The target is 6,7-dimethyl-8-ribityllumazine synthase from Caulobacterales.

Target sequence: MVEDKIRLLIVEARRYSGLSDALLQGAAQAIDAQGAEYDVITVSEAMQIPAAIALAEEAGHRPVGVRYDGFVALGVIIRGETYHSEVMANETARGLNDLSFGKRLAIGYGVVNVDEEDQAWTRARASEGDRGGKAAQQCLEIVGLKRQLLGLGR

Starting minibinder: DLVPLRSLAGETFLVPRSDLPPADDDDSWKRARANHEVVLDGRRYRVVEIMDIENGEPTFRYALLELPPSPDQ

Predicted structure:
């Protein structure tokens, strides 16, 4: 029970690389501020994030796998000419919620869903909305709650 | 041997390969990567290895994630 350092997995979709950089910077800064560790995986689309988290969790059950205490989902969805962006956003959130409730995983939600790029920047920049940092903080809070309520050792 | 790395602010630095995390040729997922910190132009960075699955098979890239100022500074 001594000094169990928290380890998080950041799973990011990088359709908008500059916005993704801003989200990642904020998340990493928040994790570093708490003395926790993290790894990063990049996937192509936001809808792949829940699957990547599920696979990483399954891998952590293997004898040589890395076990993560929590996950941070980062992505940007900007509304296009069709309604496909709303479906992508809804299904991503649904997949993350299914994992959070069904597998009791600590997941911070940093998927930005907006109508225009300027709105995404306002949310993504660490000096403004800092959605990535807030998602990481949310994840760390849930990890703490799990440890307190469930008595899970580290 | 110098490797060009891009910071999240968009700056490019030439970083010696010796300052990069070692390549992981072990398929074990139990190894935590050592934190590699470098100082470039007076600012602190963590060299982070990122697994990218977008290309079919896993590939790895490095990014420079700017660290906050040290609490002692």
């Amino acid at each position: 029970m001594v000094e169990d350092k928290i380890r998080l997995l950041i799973v990011e979709a990088r359709r908008y690389s500059g916005l993704s950089d801003a989200l990642l910077q904020g998340a990493a800064q928040a994790i570093d501020a708490q003395g926790a560790e993290y790894d990063v995986i990049t996937v192509s689309e936001a809808m792949q994030i829940p699957a990547a988290i599920a696979l990483a969790e399954e891998a952590g059950h293997r004898p040589v796998g890395v076990r993560y205490d929590g996950f941070v989902a980062l992505g940007v969805i900007i509304r296009g000419e069709t309604y496909h962006s709303e479906v992508m956003a809804n299904e991503t959130a649904r997949g993350l919620n299914d994992l959070s409730f069904g597998k009791r995983l600590a997941i911070g939600y940093g998927v930005v869903n907006v109508d225009e790029e300027d709105q995404a920047w306002t949310r993504a920049r660490a000096s403004e909305g800092d959605r990535g940092g807030k998602a990481a903080q949310q994840c760390l809070e849930i990890v703490g709650l799990k440890r307190q309520l469930l008595g899970l050792g580290r | 041997d110098l490797v060009p790395l891009r910071s999240l602010a968009g700056e490019t630095f030439l970083v010696p390969r010796s300052d990069l995390p070692p390549a992981d040729d072990d398929d074990s997922w139990k190894r935590a990567r050592a934190n590699h910190e470098v100082v470039l132009d007076g600012r602190r960075y963590r060299v982070v290895e990122i697994m990218d699955i977008e290309n079919g098979e896993p590939t790895f890239r490095y990014a420079l994630l700017e660290l906050p100022p040290s609490p002692d500074q």

All the structures and binding effects described here were predicted by computer, and none was measured in a laboratory.

## Design 1: R33P + I50V

The predicted effect of R33P + I50V on the starting binder was negative. Binder R33, in a loop, had only grazed target R7, while I50 on the fourth strand had rested against target V40. The variant could not be placed reliably on the target. Valine may have left a gap, or proline may have strained the loop. The starting binder remained the current lead.

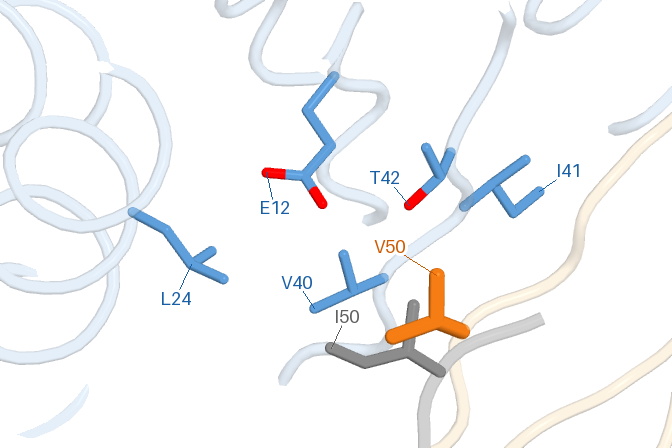
I50V near target V40, I41 and T42, with the old side chain gray, the new one orange and target residues blue. Dashes in these pictures mark polar contacts in a single prediction; the text follows the consensus of the predictions, so the two can differ.

## Design 2: K30L + D52N

K30L + D52N left predicted binding about the same. In the binder's helix, K30 had brushed target V64 and V66, whereas leucine leaned on V66 and made a backbone hydrogen bond with target R7. On the fourth strand, N52 turned a faint contact with target T42 into a hydrogen bond. These additions brought no net benefit, and neither edit was kept.

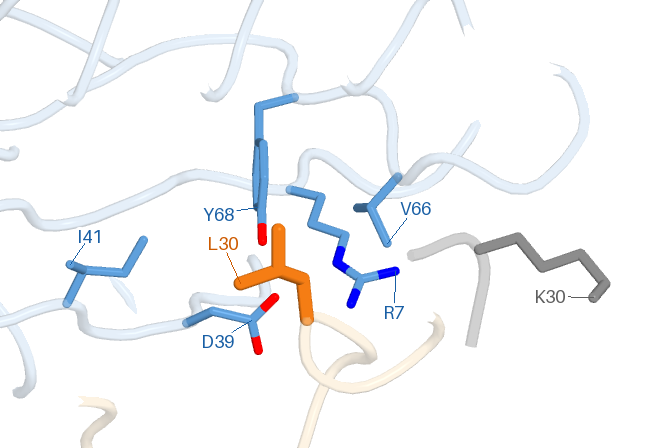
K30L near target R7 and V66, with the old binder overlaid on the new pose.

## Design 3: D26V + A34F

With D26V + A34F, the modelled interface improved greatly. Loop residue A34 had made no lasting contact, but phenylalanine reached target E37 and Y38, and binder W29 gained a contact with target D39. Helix position 26 had no steady partner before or after. The ring's extra contact surface is a plausible explanation, although the edits were not tested separately. This became the current lead.

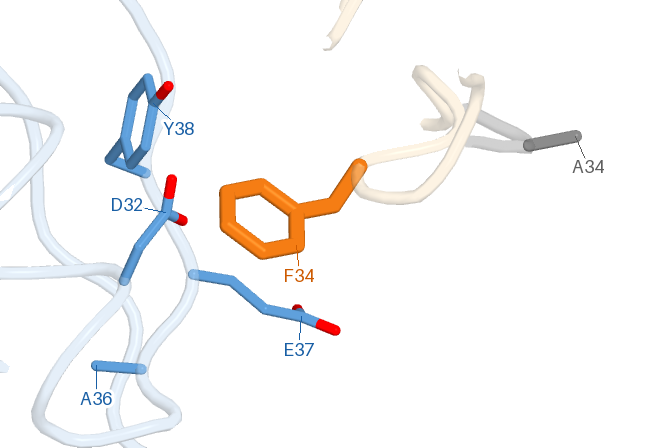
A34F beside target E37 and Y38, with the old binder overlaid on the new pose.

## Design 4: L8N + W29N

L8N + W29N was predicted to destabilize the complex severely. The binder's loop residue L8 had nestled against D21, L24 and Q25 on a target helix, and W29 had covered target strand residues D39 and I41. No dependable binding arrangement emerged afterward, probably because small, polar asparagines could not replace that hydrophobic surface.

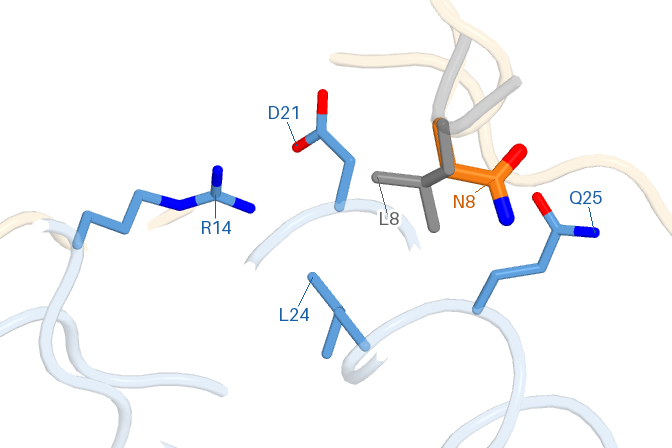
L8N near target D21, L24 and Q25, with the variant overlaid on the earlier pose.

## Design 5: A9Y + K30W

A9Y + K30W was expected to hurt binding badly. Binder loop residue A9 had skimmed target Q25, while K30 had touched target V66 and shared a backbone hydrogen bond with target R7. With two large rings in their place, the binder's position became uncertain. Either might have crowded the edge of the interface.

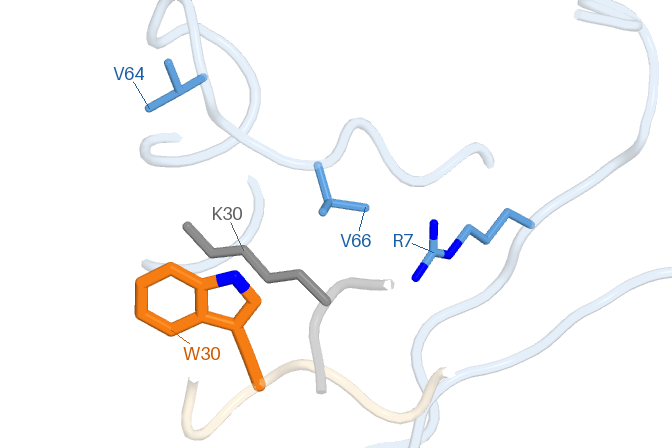
K30W near target R7, V64 and V66, with the variant overlaid on the earlier pose.

## Design 6: F34A + R46F

The predicted effect of F34A + R46F was strongly negative. The edits removed the ring lying against target E37 and Y38, along with the fourth-strand arginine that formed a salt bridge to target D32. No convincing complex remained. Because the starting binder had docked with A34, losing the charge pair may well have contributed.

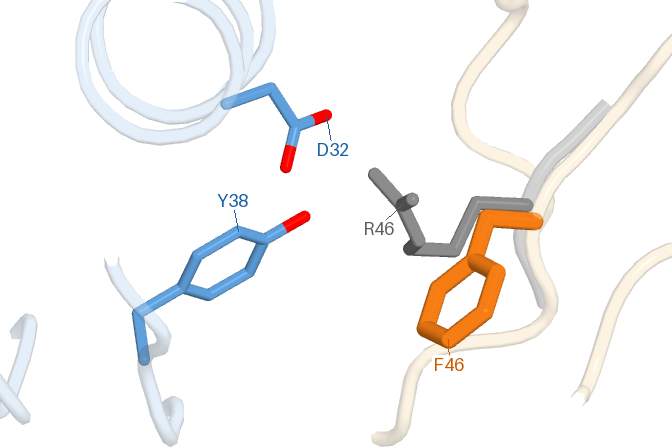
R46F near target D32 and Y38, with the variant overlaid on the earlier pose.

## Design 7: F34Y + D52M

The modelled interface deteriorated sharply with F34Y + D52M. Binder F34 had met target E37 and Y38, and D52 had lain against target T42, but the variant's contacts were too uncertain to read. The cost of adding a hydroxyl to the ring could not be separated from that of trading a short acid for a longer, nonpolar methionine.

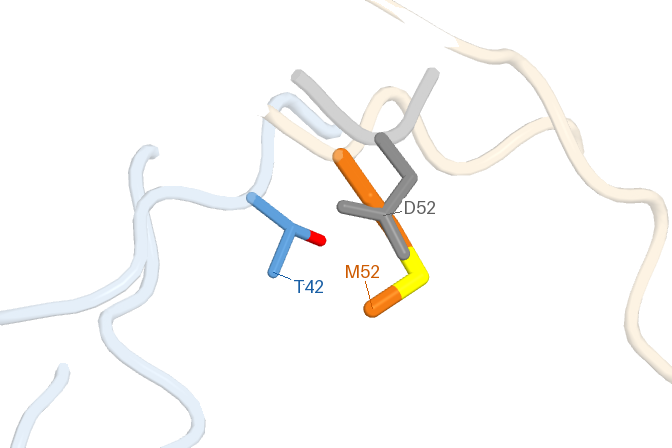
D52M beside target T42.

## Design 8: R61W + E66S

R61W + E66S was predicted to destabilize the complex greatly. On the binder's fifth strand, R61 had formed a salt bridge with target E12 and a hydrogen bond to target T42, despite the like charge of target R14 nearby. Binder E66 had hardly reached target Q29. The variant had no trustworthy placement, plausibly because neutral, rigid tryptophan could not reproduce arginine's polar contacts.

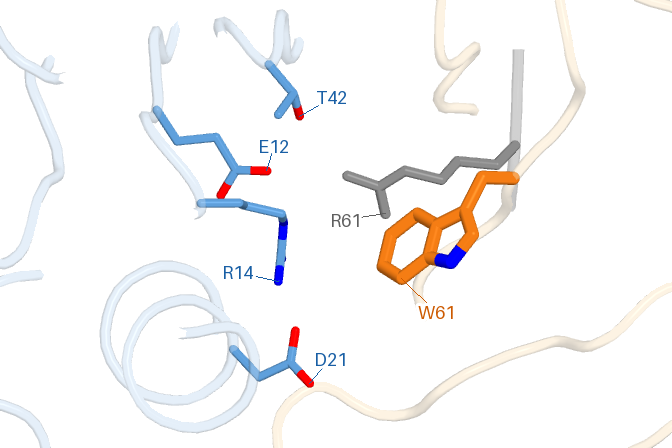
R61W near target E12, R14 and T42, with the variant overlaid on the earlier pose.

## Design 9: R6Y + A9T

R6Y + A9T was expected to neither help nor hurt. Tyrosine on the binder's first strand gave up the salt bridge from R6 to target D21. Meanwhile, T9 sat more closely against target Q25 than alanine had, and binder E66 gained a backbone hydrogen bond with that glutamine. Either the salt bridge mattered little or the gains offset it. The current lead stayed unchanged.

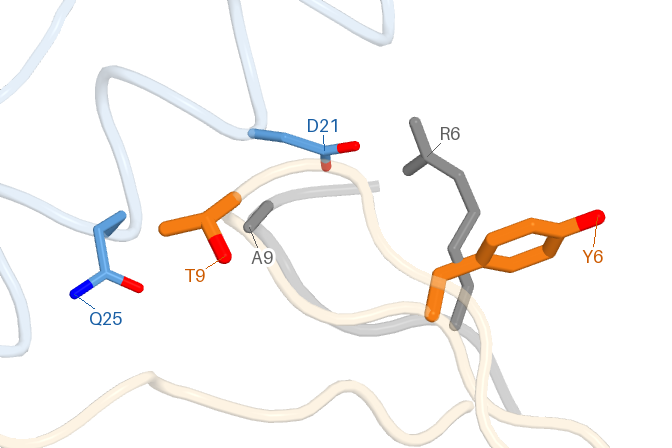
R6Y + A9T beside target D21 and Q25.

## Design 10: A9Y + I50Y

A9Y + I50Y had a large negative predicted effect. Tyrosines replaced the alanine near target Q25 and the isoleucine against target V40, leaving the mode of binding unresolved. Excess bulk is a reasonable guess. Both designs containing A9Y had fared badly while the smaller threonine was tolerated, so I50Y cannot take the blame alone.

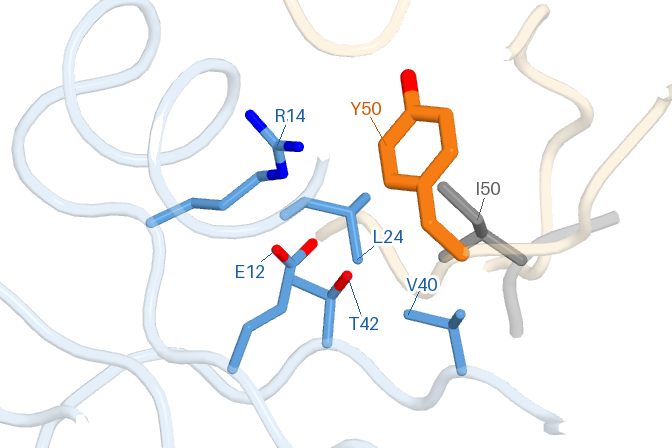
I50Y near target L24, V40 and T42, with the variant overlaid on the earlier pose.

## Design 11: K30L + E49R

K30L + E49R was expected to hurt binding. On the fourth strand, E49 had only grazed target V40. Arginine made a backbone hydrogen bond there and salt bridges with target E37 and D39, but it also approached the positive target R7. Binder position 30 lost its contacts with target R7 and V66, and the binder sat differently overall. The new charge pairs apparently did not make up for these changes.

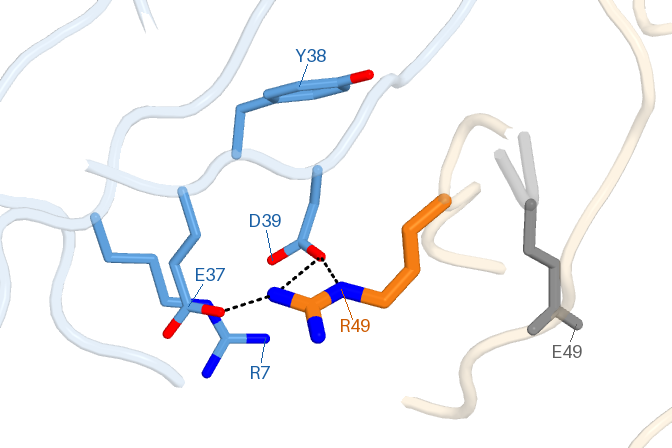
E49R among target R7, E37 and D39.

## Design 12: L8F + M51N

With L8F + M51N, the modelled interface deteriorated greatly. Binder M51 had joined the fourth strand to target V40 and T42 through backbone hydrogen bonds, laying its side chain on target I41. The variant could not be docked with confidence. Asparagine may have covered that isoleucine poorly, or phenylalanine may have been too broad for leucine's place by target D21, L24 and Q25.

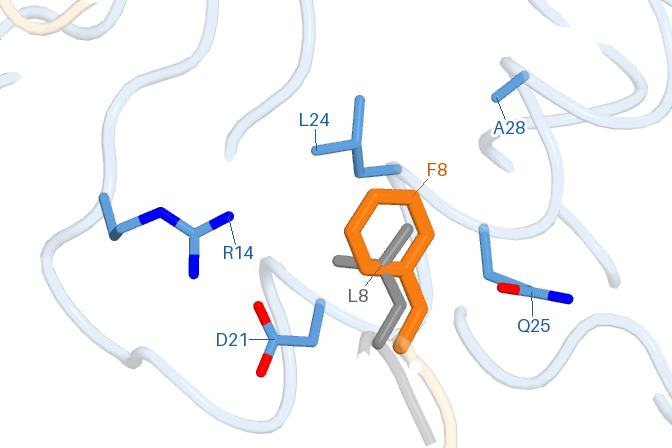
L8F beside target D21, L24 and Q25.

## Design 13: V26D + M51R

V26D + M51R was predicted to destabilize the complex heavily. The first edit restored aspartate at a helix position with no steady target contact. The second put a charge where methionine had covered the hydrophobic target I41. That mismatch could explain why no reliable complex emerged, although an indirect role for binder V26 remained possible.

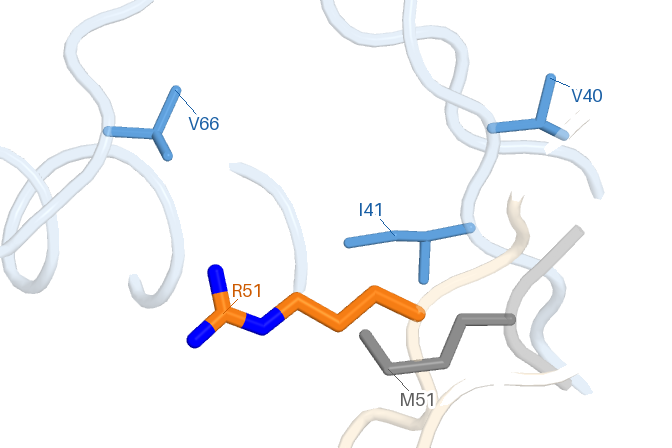
M51R near target V40, I41 and V66.

## Design 14: D27E + V48I

The predicted effect of D27E + V48I was positive. Helix position 27 made no lasting target contact as either acid, and fourth-strand position 48 rested on target Y38 both before and after. Isoleucine's extra carbon may have fitted the ring more snugly, but the contacts alone did not explain the gain. Both edits were carried into the current lead.

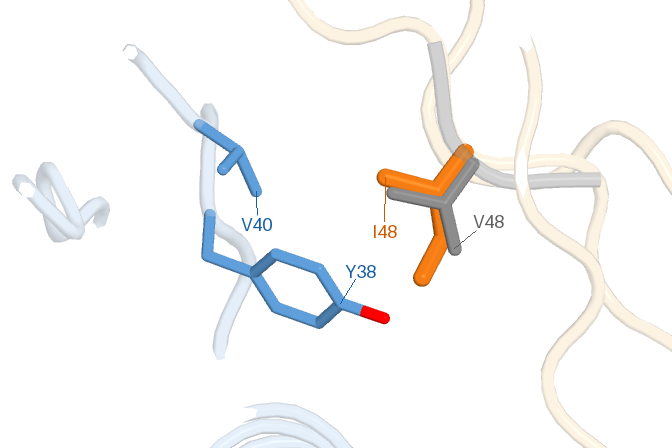
V48I beside target Y38 and V40.

## Design 15: F34Y + E54P

F34Y + E54P was expected to hurt binding. Binder Y34 stayed against target E37 and hydrogen-bonded to the backbone of target Y38, in place of phenylalanine's packing there. In the loop after the fourth strand, proline lost the packing and backbone hydrogen bond that E54 had with target S44. Binder D52 also lost contact with target T42, suggesting that proline had disturbed this stretch.

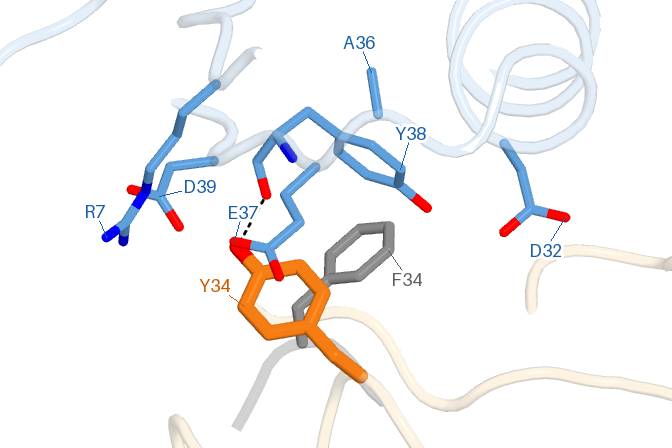
F34Y near target E37, Y38 and D39.

## Design 16: K30G + F34Y

The predicted effect of K30G + F34Y was roughly neutral. Glycine exchanged lysine's contact with target V66 for a backbone hydrogen bond with target R7, and Y34 no longer held steadily to target E37 or Y38. Unless glycine compensated for it, tyrosine was tolerable, which casts suspicion on its earlier partners, D52M and E54P. Neither edit was kept.

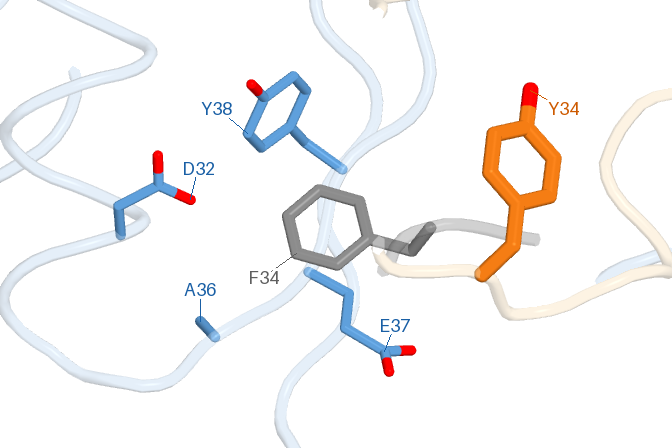
F34Y with target D32, E37 and Y38.

## Design 17: M51G + E54Q

The modelled interface deteriorated with M51G + E54Q. Glycine preserved the backbone hydrogen bonds to target V40 and T42 but had no side chain to cover target I41. Binder W29 also lost target D39 and I41, although binder R33 gained a salt bridge to D39. Q54 merely brushed target T42 and S44, without glutamate's hydrogen bond to S44. Backbone pairing seemed to need the surrounding contacts for its full benefit.

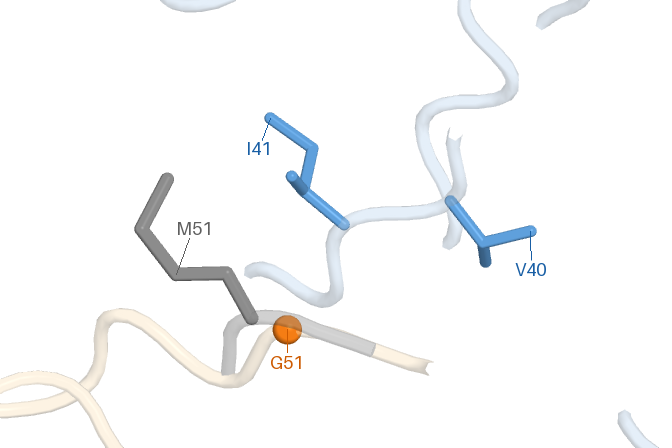
M51G beside target V40 and I41.

## Design 18: E49P + N55G

E49P + N55G was predicted to stabilize the complex. Binder position 49 still only skimmed target V40, as loop position 55 did target S44, so the contacts offered no explanation. Proline might have held the strand in a useful shape, or glycine might have eased the loop's turn. This became the current lead.

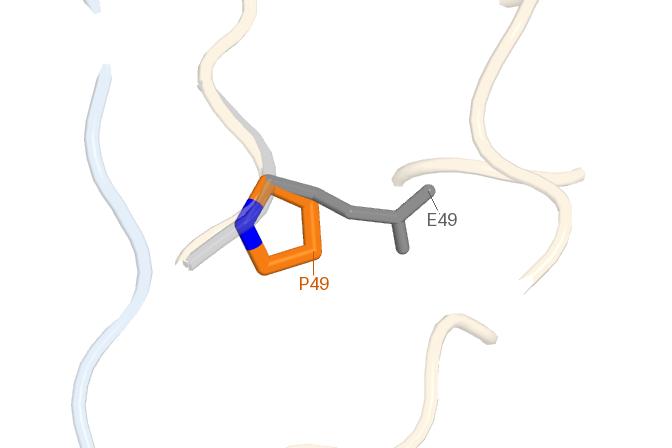
E49P, with no target residue close enough to be drawn.

## Design 19: I48Q + E54K

I48Q + E54K was expected to hurt binding greatly. Glutamine kept isoleucine's contact with target Y38, hydrogen-bonded to its backbone and reached target V40. Lysine touched target T42, V43 and S44 just as glutamate had. Binder I53 gained target I41, and binder L65 exchanged target Q25 for L24 and Y38. These contacts did not account for the decline, though burying a polar amide or reversing the loop's charge could have been costly.

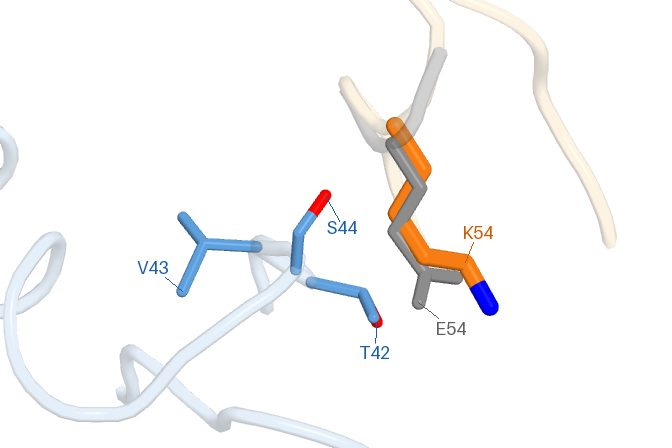
E54K beside target T42, V43 and S44.

## The overall result

Design 18 was the best overall, with far better predicted binding than the start. It carried D26V + D27E + A34F + V48I + E49P + N55G, and its interface was modelled with confidence.

Final sequence: DLVPLRSLAGETFLVPRSDLPPADDVESWKRARFNHEVVLDGRRYRVIPIMDIEGGEPTFRYALLELPPSPDQ

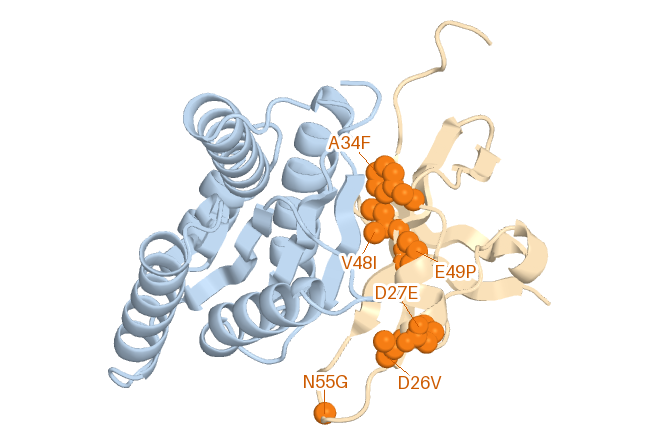
The final complex, with the target pale blue, the binder pale orange and side chains that differ from the start as orange spheres.

## What this target wants

The predictions favor a binder that pairs its backbone with target V40 and T42, here through M51 and I53, and surrounds that pairing with hydrophobic side chains. Binder I48, I50 and M51 covered target Y38, V40 and I41, respectively. Aromatic rings extended the patch, with W29 on target D39 and I41 and F34 on target E37 and Y38. Binder L8 and L65 supplied medium-sized aliphatic contacts with the target helix.

Around that core, the predictions favor keeping binder R46 and R61 opposite target D32 and E12, and the acidic D52 and E54 along target T42 to S44. They also favor the binder's P49 and G55 as a pair, perhaps for backbone shape. Binder positions 6 and 30 tolerated some change.

Because edits came in pairs, the warnings are tentative. The predictions argue against polar replacements at binder positions 8, 29, 48 and 51, stripping the side chain from 51, large rings at 8, 9 or 50, losing either of those two arginines, and proline or lysine at 54. Extra hydrogen bonds and salt bridges were not, by themselves, a dependable sign of better predicted binding.